Student: A proline sits between a glutamate and a glycine in a loop of our target, a glyoxalase-like domain-containing protein. How does an antibody Fv fit around it?

The target sequence is: MTTLWTLGCDAADPHRLAAFWALALGYVPEPGYDEPDGASIVDPEGRAPAISFLRVPEPKTAKNRMHVDVRVGSEPAIRVKVAELEAAGATFVRDHRYGPDLSHVVMLDPEGNEFCVA

The starting Fv, numbered sequentially along each chain, is: VH: EVQLVQSGAEVKKPGASVKVSCKASGYTYRNDYAHWVRQAPGQGLEWIGGILLNYPWTKYRQKFQGRVTMTADTSTSTVYMELSSLRSEDTAVYYCARNRYIRDGGRRYNTYSVWGQGTLVTVSS VL: DVQVTQSPSSLSASVGDRVTITCRSSQSLIDNRGNNRLSWYLHKPGKAPQLLIYEASNRGSGVPDRFSGSGSGTDFTLTISSLQPEDFATYYCMQDRFLSLTFGQGTKVEIK

A model of the two together, with the target as the first chain:
Amino acid sequence: MTTLWTLGCDAADPHRLAAFWALALGYVPEPGYDEPDGASIVDPEGRAPAISFLRVPEPKTAKNRMHVDVRVGSEPAIRVKVAELEAAGATFVRDHRYGPDLSHVVMLDPEGNEFCVA
Amino acid sequence: EVQLVQSGAEVKKPGASVKVSCKASGYTYRNDYAHWVRQAPGQGLEWIGGILLNYPWTKYRQKFQGRVTMTADTSTSTVYMELSSLRSEDTAVYYCARNRYIRDGGRRYNTYSVWGQGTLVTVSS
Amino acid sequence: DVQVTQSPSSLSASVGDRVTITCRSSQSLIDNRGNNRLSWYLHKPGKAPQLLIYEASNRGSGVPDRFSGSGSGTDFTLTISSLQPEDFATYYCMQDRFLSLTFGQGTKVEIK
């Protein structure tokens, strides 16, 4: 038996950030969640955790200590996803390889939160 | 008081299309899921599909894929369902339902407690 | 594809009887917030479906306390503690965990 969990994200613009992460993960808005200072997105298949976004006044001042990994598998799939996310407001930071093999790409979301595409 | 009012009954011939509307009033929020459900004579309730107002999301039951289109007009809080290539077995009462949530003690409770009055669609030769 | 199966398909009972209807889902209906995404509806010809129970066990607004729901995960029960003449109807369970609505096939309750 495992404990249910959800991810909470602080944001300057929770609706903008929720839209980005919905695109990134193939999530959709949570039914009945219509808050001016918050947003929530869910896995339409009901398997992965919900992610909520709450407006906070504090700016981001340091590197994330926890990262989301967007898992797509192959290098061609990673490159396609990276391009999609850049068009949606993400920033490429660097890629990382083990020899010739691409392991992951580090990116920033629209609010500068670090995450990986792998 | 939240209400859903549907368009009136339709009589159609096989092969035609029908477009049913469902207008919401009394809702204080802009973004919510709406669904269409039908009941043919002697049959149970059957989900047709759903749409999210103000977001590009639709989902249709596989048996209706290719014959159903759901659209929304967010300025009037109205959703539409169009069913094409009608057959006699499409004769049914068609209902819309929208999510309505309740906050109680810090919990959010989502329900499909608000339903339209139903629209009878009769398909006969 | 989530499947939702009711039992029985129909029943006959007398006024005052205790009636139970069961609903089984092919997948767990516990969502990512721990809520059971199962509802019970009453449906009479010519009327819209009426919500009786939401989230497995909560009575809808204005629903008499003779209606109660129980269960979690995949197995759920609607109980009518003392059947009344107005309770002649078809009852449906419904899941909404997967952004789709799946109804059971219905249980027709007939009053003698």
């Amino acid at each position: 038996m495992t404990t249910l969990w959800t991810l909470g994200c602080d944001a300057a613009d929770p609706h903008r950030l929720a839209a980005f992460w919905a695109l990134a993960l193939g999530y959709v808005p949570e039914p009945g969640y219509d808050e001016p200072d918050g947003a929530s997105i869910v896995d339409p298949e009901g398997r992965a955790p919900a992610i909520s976004f709450l407006r906070v006044p504090e700016p981001k001042t340091a590197k994330n200590r926890m990262h989301v990994d967007v898992r797509v598998g192959s290098e061609p799939a990673i490159r396609v996803k990276v391009a999609e996310l850049e068009a949606a407001g993400a920033t490429f930071v660097r890629d990382h390889r083990y020899g010739p093999d691409l392991s992951h790409v580090v990116m920033l979301d629209p609010e500068g939160n670090e995450f990986c595409v792998a | 008081e939240v209400q859903l009012v549907q368009s009136g009954a339709e009589v159609k011939k096989p092969g035609a299309s029908v477009k049913v509307s469902c207008k919401a009033s009394g809702y204080t929020y802009r973004n919510d899921y709406a669904h269409w459900v039908r009941q043919a004579p002697g049959q149970g309730l059957e989900w047709i599909g759903g749409i999210l107002l103000n977001y590009p999301w639709t989902k249709y039951r596989q048996k209706f894929q290719g014959r159903v289109t759901m659209t929304a007009d967010t300025s009037t809080s109205t959703v539409y369902m169009e069913l094409s290539s009608l057959r006699s077995e499409d004769t049914a009462v068609y209902y819309c339902a929208r999510n309505r949530y309740i906050r109680d003690g810090g919990r959010r409770y989502n329900t499909y407690s608000v339903w339209g009055q139903g629209t009878l669609v009769t398909v006969s030769s | 594809d989530v499947q939702v199966t009711q039992s029985p398909s129909s029943l006959s009972a007398s006024v005052g009887d205790r009636v139970t209807i069961t609903c089984r889902s092919s997948q767990s209906l516990i969502d990512n917030r721990g809520n059971n995404r199962l509802s019970w509806y009453l449906h009479k010809p010519g009327k819209a479906p009426q919500l009786l129970i939401y989230e497995a066990s909560n009575r809808g607004s204005g629903v008499p306390d003779r209606f109660s729901g129980s269960g979690s995960g995949t197995d759920f029960t609607l109980t009518i503690s003392s059947l009344q003449p107005e309770d002649f109807a078809t009852y449906y369970c419904m899941q909404d965990r997967f952004l789709s609505l799946t109804f059971g096939q219905g249980t027709k309750v007939e009053i003698k």

Tutor: That proline, target P31, touches heavy Y33, heavy N110 and light L99, with the acidic target residues E30, D34 and E35 nearby. All structures and effects here come from comparing computed models, not from measurement. Each trial alters the parent sequence, meaning the best design so far.

Student: Heavy L52 rests on target P29, and light N32 on target P49. What do heavy L52F and light N32E do?

Tutor: They are expected to reduce affinity greatly. No reliable complex emerges, so contacts cannot show which of the larger side chains is responsible.

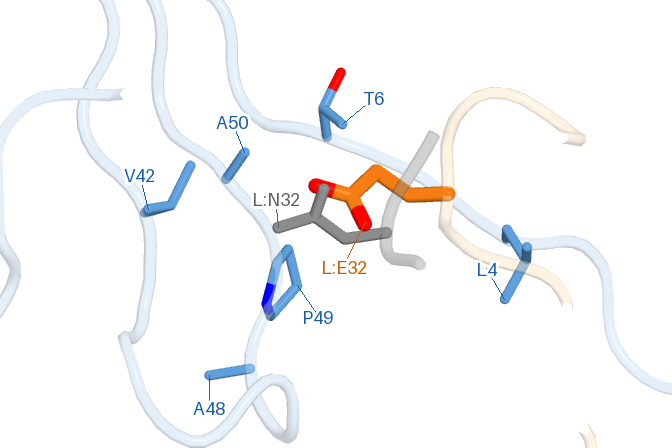
Light N32E is shown near target T6, P49 and A50, with the old side chain gray, the new one orange and target residues blue. Throughout, dashed lines are the polar contacts of just the one model drawn; the text counts only contacts that most of the models share.

Student: Heavy Y33 also hydrogen-bonds to the target P29 backbone, while heavy W57 covers target V28. What about heavy Y33N and W57S?

Tutor: Expect a large loss of affinity. The binding arrangement is uncertain, but two small polar residues plausibly cover this nonpolar patch poorly.

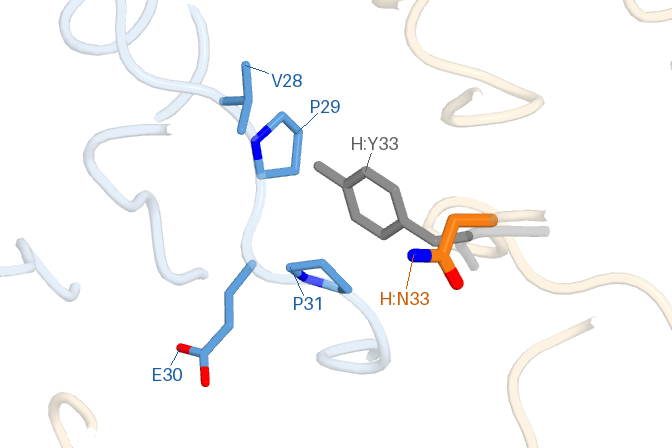
Heavy Y33N appears beside target V28, P29, E30 and P31.

Student: In CDR-H3, heavy N99 grazes target P31 and G32, heavy D104 has no stable contact, and heavy N110 lies against P31. Suppose we make heavy N99D, D104V and N110L?

Tutor: That is expected to reduce affinity sharply. Without a dependable model of the complex, the cause stays open.

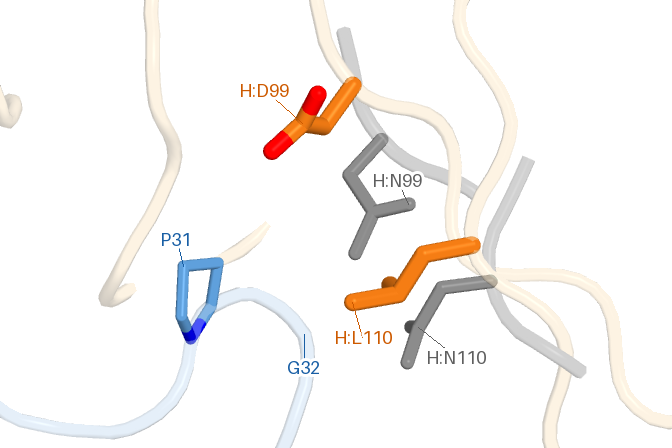
Heavy N110L and N99D are drawn with target P31 and G32.

Student: And heavy N99D and N110L with light N58Y, at a position without lasting target contact?

Tutor: Predicted affinity again falls steeply, and the antibody has no clear placement. Suspicion falls on the shared heavy pair, though neither replacement is isolated.

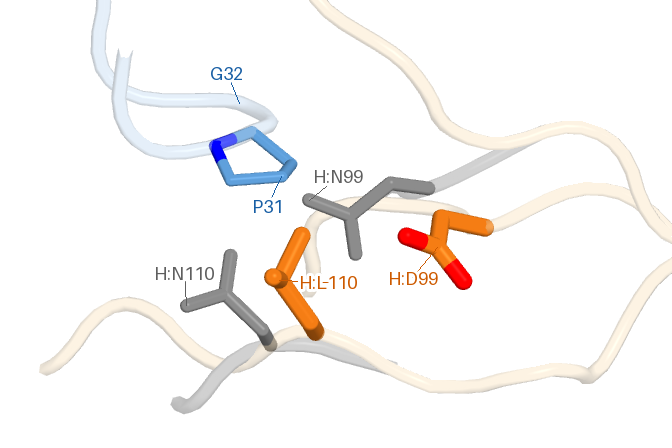
Target P31 and G32 are shown beside heavy N110L and N99D.

Student: Light R33 lies against target E30, forms a salt bridge with it and hydrogen-bonds to target S40. What if light R33Y accompanies light N32Q, at the target P49 contact?

Tutor: Affinity is expected to stay about level, so the parent sequence stands. The tyrosine hydrogen-bonds to target E30 and S40, and the glutamine meets target T6 and A50. Elsewhere, heavy Y27 gains a hydrogen bond to target D34, while heavy Y33 loses its own. Neutral hydrogen bonding may be able to substitute for the salt bridge.

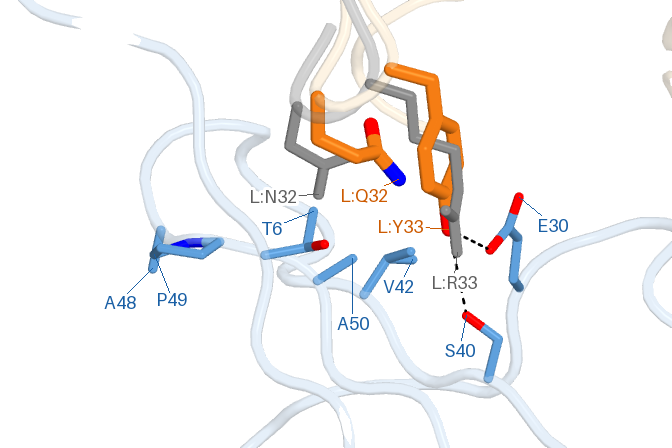
Light R33Y and N32Q appear with target T6, E30, S40 and A50.

Student: Light R97 hydrogen-bonds to the target G46 backbone. How does light R97W fare with light N32Q and R33E?

Tutor: The trio is expected to reduce affinity greatly. There is no trustworthy structure to inspect, although a glutamate facing target E30 could be repelled.

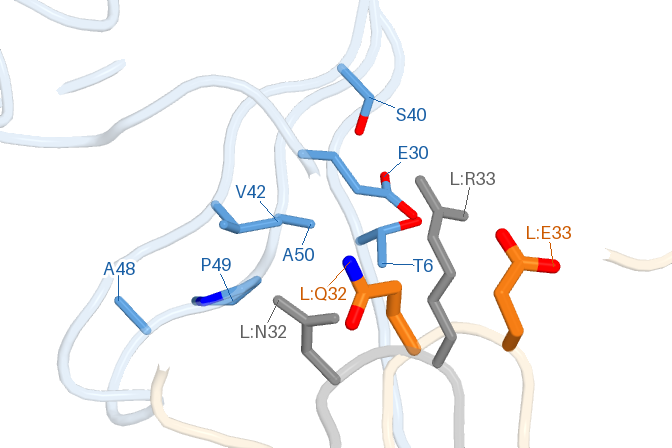
Light N32Q and R33E are shown near target T6, E30, S40 and P49.

Student: Heavy Y55 touches target P29, and light F98 touches target E45 and G46. What follows from heavy Y55F and light F98I?

Tutor: This pair is expected to enhance affinity, and both enter the parent sequence. The phenylalanine reaches target A22, V28 and P29, while the isoleucine retains target E45. Light L99 gains a backbone hydrogen bond with target P44, though heavy R103 loses its salt bridge to target E35. Removing the hydroxyl may let the ring settle into the nonpolar patch, but either replacement could contribute.

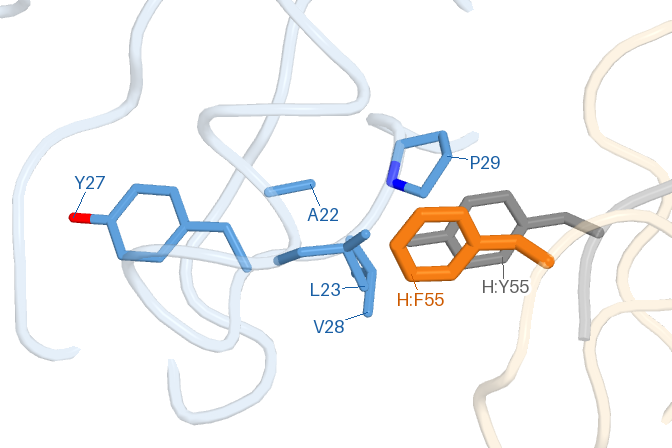
Heavy Y55F is drawn against target A22, V28 and P29.

Student: What if those rings on target P31 and the V28 patch become heavy Y33D and F55V?

Tutor: Lower affinity is predicted. The aspartate still touches target P31 but lacks the hydrogen bond to P29, and the valine reaches only target P29. Reduced coverage and a charge against proline are both plausible costs.

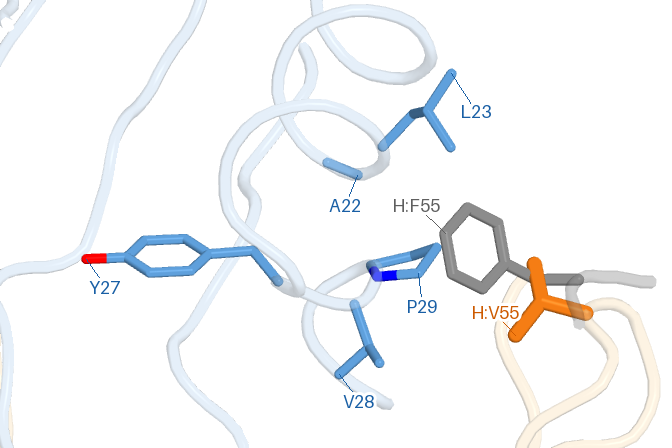
Heavy F55V appears with target A22, V28 and P29.

Student: Heavy N110 now contacts target P31 and G32, light R33 pairs with target E30, and light R97 holds target G46. What about heavy N110W with light R33N and R97V?

Tutor: Together they are expected to reduce affinity. The tryptophan keeps both neighbors, the asparagine hydrogen-bonds to target E30, and the valine makes no persistent contact. Losing the hold on target G46 may matter, since valine's side chain is short and cannot donate a hydrogen bond.

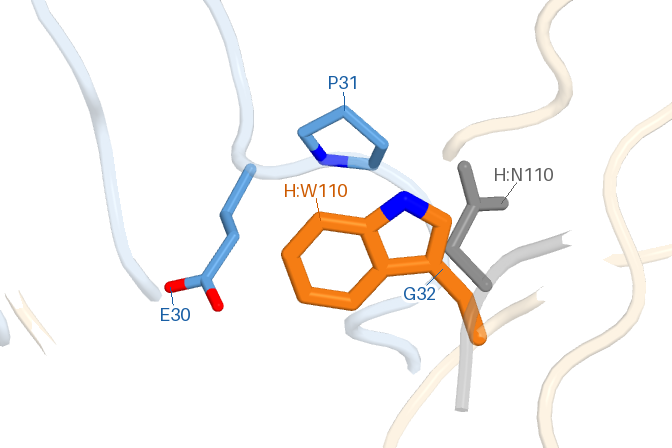
Heavy N110W is shown beside target E30, P31 and G32.

Student: Take heavy W57, on target V28, and light R97, on target G46. How do heavy W57M and light R97Y compare?

Tutor: A steep drop in affinity is expected. Both new residues preserve those contacts, but light L99 loses its backbone bond with target P44. CDR-H3 even gains interactions, so the contacts explain the size of the drop poorly.

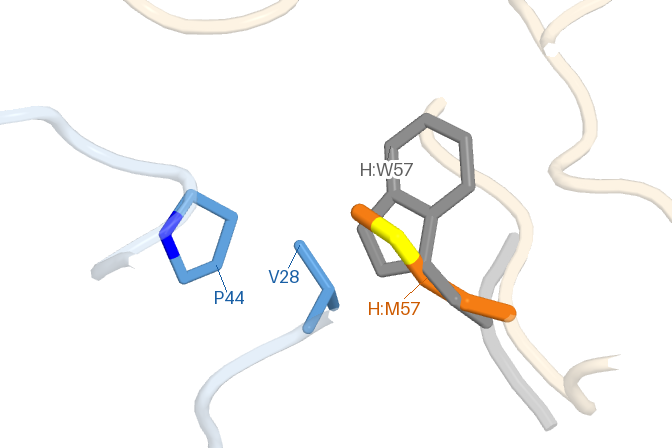
Heavy W57M is drawn with target V28 and P44.

Student: And light R97Y with heavy F55M, replacing the ring on target A22, V28 and P29?

Tutor: This too is expected to reduce affinity greatly. Methionine retains only target P29. The tyrosine still bonds to target G46, yet the backbone bond to target P44 disappears again. That repetition suggests light R97Y shifts CDR-L3, although each trial also removes a heavy-chain ring.

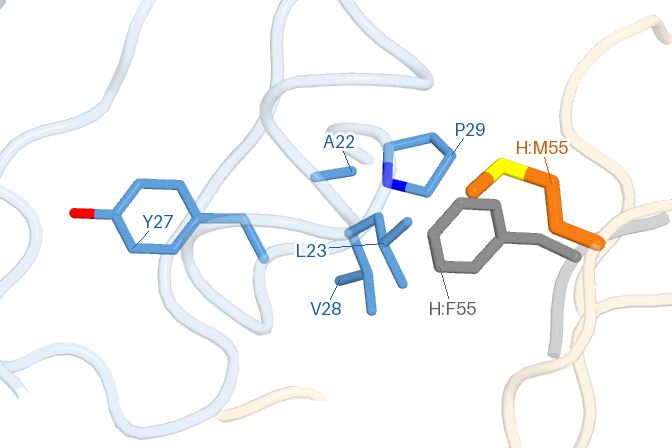
Heavy F55M appears beside target A22, V28 and P29.

Student: Heavy Y101 sits on target G32, and heavy R108 forms a salt bridge with target E35. What do heavy Y101F and R108D bring?

Tutor: Much weaker predicted binding. The phenylalanine touches target G32 and D34, while the aspartate puts its negative charge close to target E35. Repulsion is the likeliest explanation.

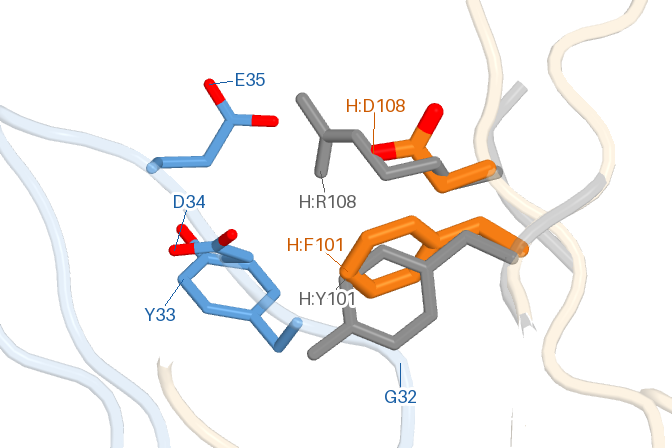
Heavy Y101F and R108D are shown with target G32, Y33, D34 and E35.

Student: Light N32 currently rests on target T6 and A50. What about light N32D, plus heavy Y101V at the target G32 contact?

Tutor: These are expected to enhance affinity, and both are carried forward. The aspartate keeps target T6 and hydrogen-bonds to the target A50 backbone, while valine still meets target G32. A short acceptor may suit that backbone, and the glycine apparently needs no ring against it. Their contributions cannot be separated.

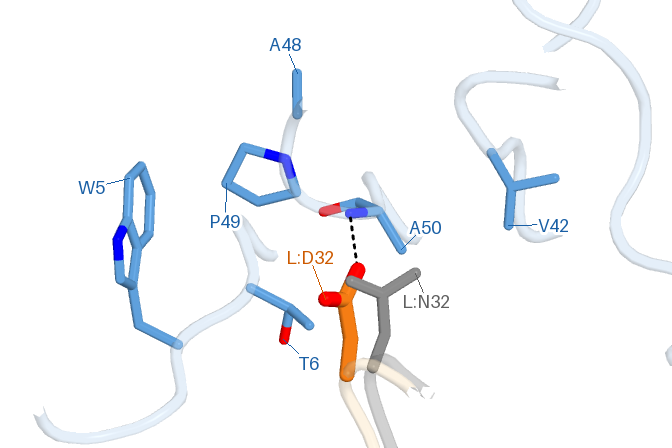
Light N32D is drawn near target T6, P49 and A50.

Student: Heavy Y33 still engages target P29 and P31, heavy R108 target E35, and light I98 target E45. What happens with heavy Y33I, heavy R108F and light I98Y?

Tutor: Predicted affinity rises, and all three join the parent sequence. Isoleucine covers target P31, phenylalanine lies on target G32 and Y33, and tyrosine touches target G46. Heavy N31 gains a backbone bond with target G32, and heavy L52 and W57 add contacts with target V28 and P44, respectively. A closer overall fit may outweigh the lost polar contacts, including salt bridges from heavy R108 to target E35 and heavy R30 to target D34.

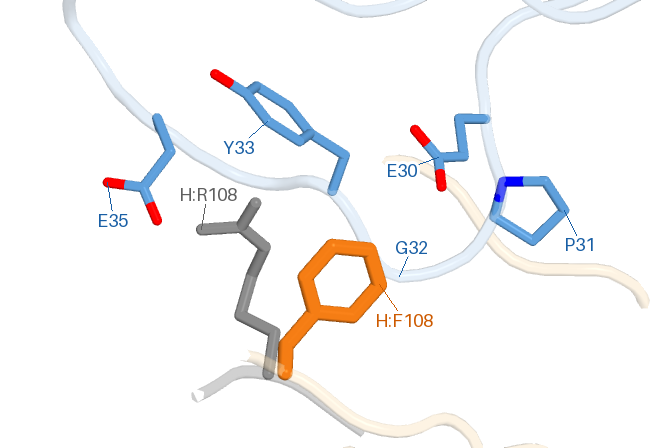
Heavy R108F appears with target G32, Y33 and E35.

Student: Heavy V101 touches target G32, and heavy N110 now hydrogen-bonds to the target P31 backbone. How about heavy V101T and N110L?

Tutor: The pair is expected to reduce affinity. Threonine only brushes target G32, and leucine touches target P31 without the hydrogen bond. Every trial replacing heavy N110 fares worse, hinting that a small amide fits best, though it is never changed alone.

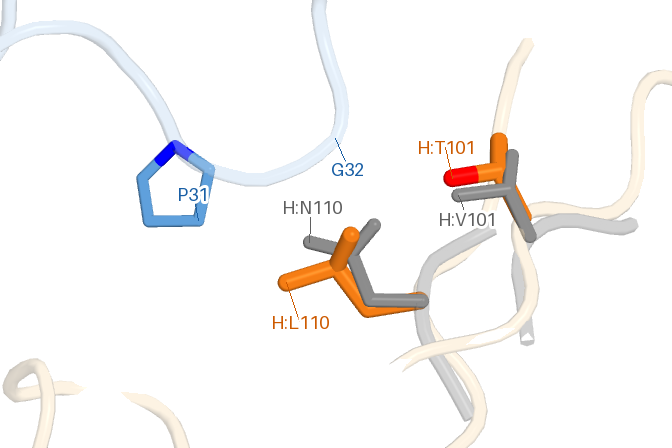
Heavy N110L and V101T are shown beside target P31 and G32.

Student: Heavy R103 again pairs with target E35, and light L99 spans target P31 and P44. What of heavy R103K and light L99V?

Tutor: Conservative as they are, they are expected to reduce affinity. Lysine keeps the salt bridge, but valine reaches only target P44, and light R97 loses its bond to target G46. Leucine's extra length probably helps bridge the prolines.

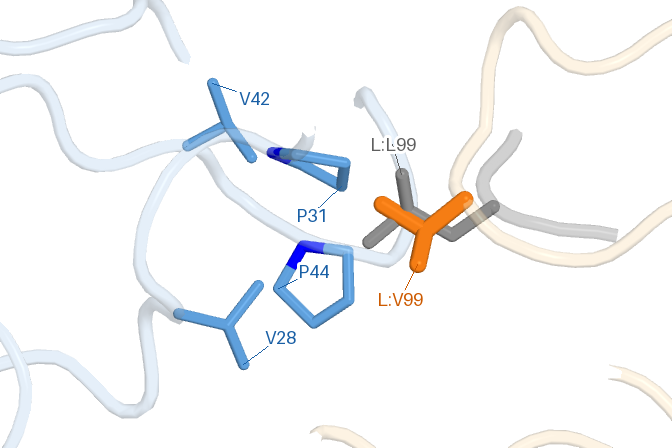
Light L99V is drawn among target V28, P31, V42 and P44.

Student: Which design comes out best overall?

Tutor: The one carrying heavy Y33I, Y55F, Y101V and R108F with light N32D and F98Y. Its complex is confidently modelled, and its predicted affinity is far above that of the starting Fv.

Its sequence is: VH: EVQLVQSGAEVKKPGASVKVSCKASGYTYRNDIAHWVRQAPGQGLEWIGGILLNFPWTKYRQKFQGRVTMTADTSTSTVYMELSSLRSEDTAVYYCARNRVIRDGGRFYNTYSVWGQGTLVTVSS VL: DVQVTQSPSSLSASVGDRVTITCRSSQSLIDDRGNNRLSWYLHKPGKAPQLLIYEASNRGSGVPDRFSGSGSGTDFTLTISSLQPEDFATYYCMQDRYLSLTFGQGTKVEIK

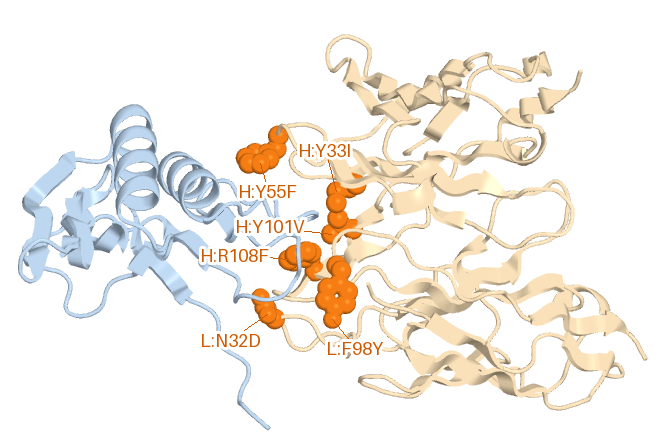
The whole final complex shows the target in pale blue and the binder in pale orange, with side chains that differ from the start as orange spheres.

Student: So what does this target want from a binder?

Tutor: The predictions favor nonpolar coverage of its loops: heavy L52 and the rings of heavy F55 and W57 around target V28 and P29, heavy I33 on target P31, heavy V101 and F108 over target G32, and light L99 between target P31 and P44.

They also favor hydrogen bonds to the target backbone, from heavy N31 to G32, heavy N110 to P31, light D32 to A50 and light R97 to G46. Target E35 suits a positive partner such as heavy R103, and target E30 a positive residue or hydrogen-bond donor at light 33.

Because the replacements come in groups, individual preferences remain inferences. Still, the predictions argue against acids facing those glutamates, giving up the rings at heavy 55 and 57, shortening light L99, and putting hydrophobic or aromatic residues at heavy 110 or light 97.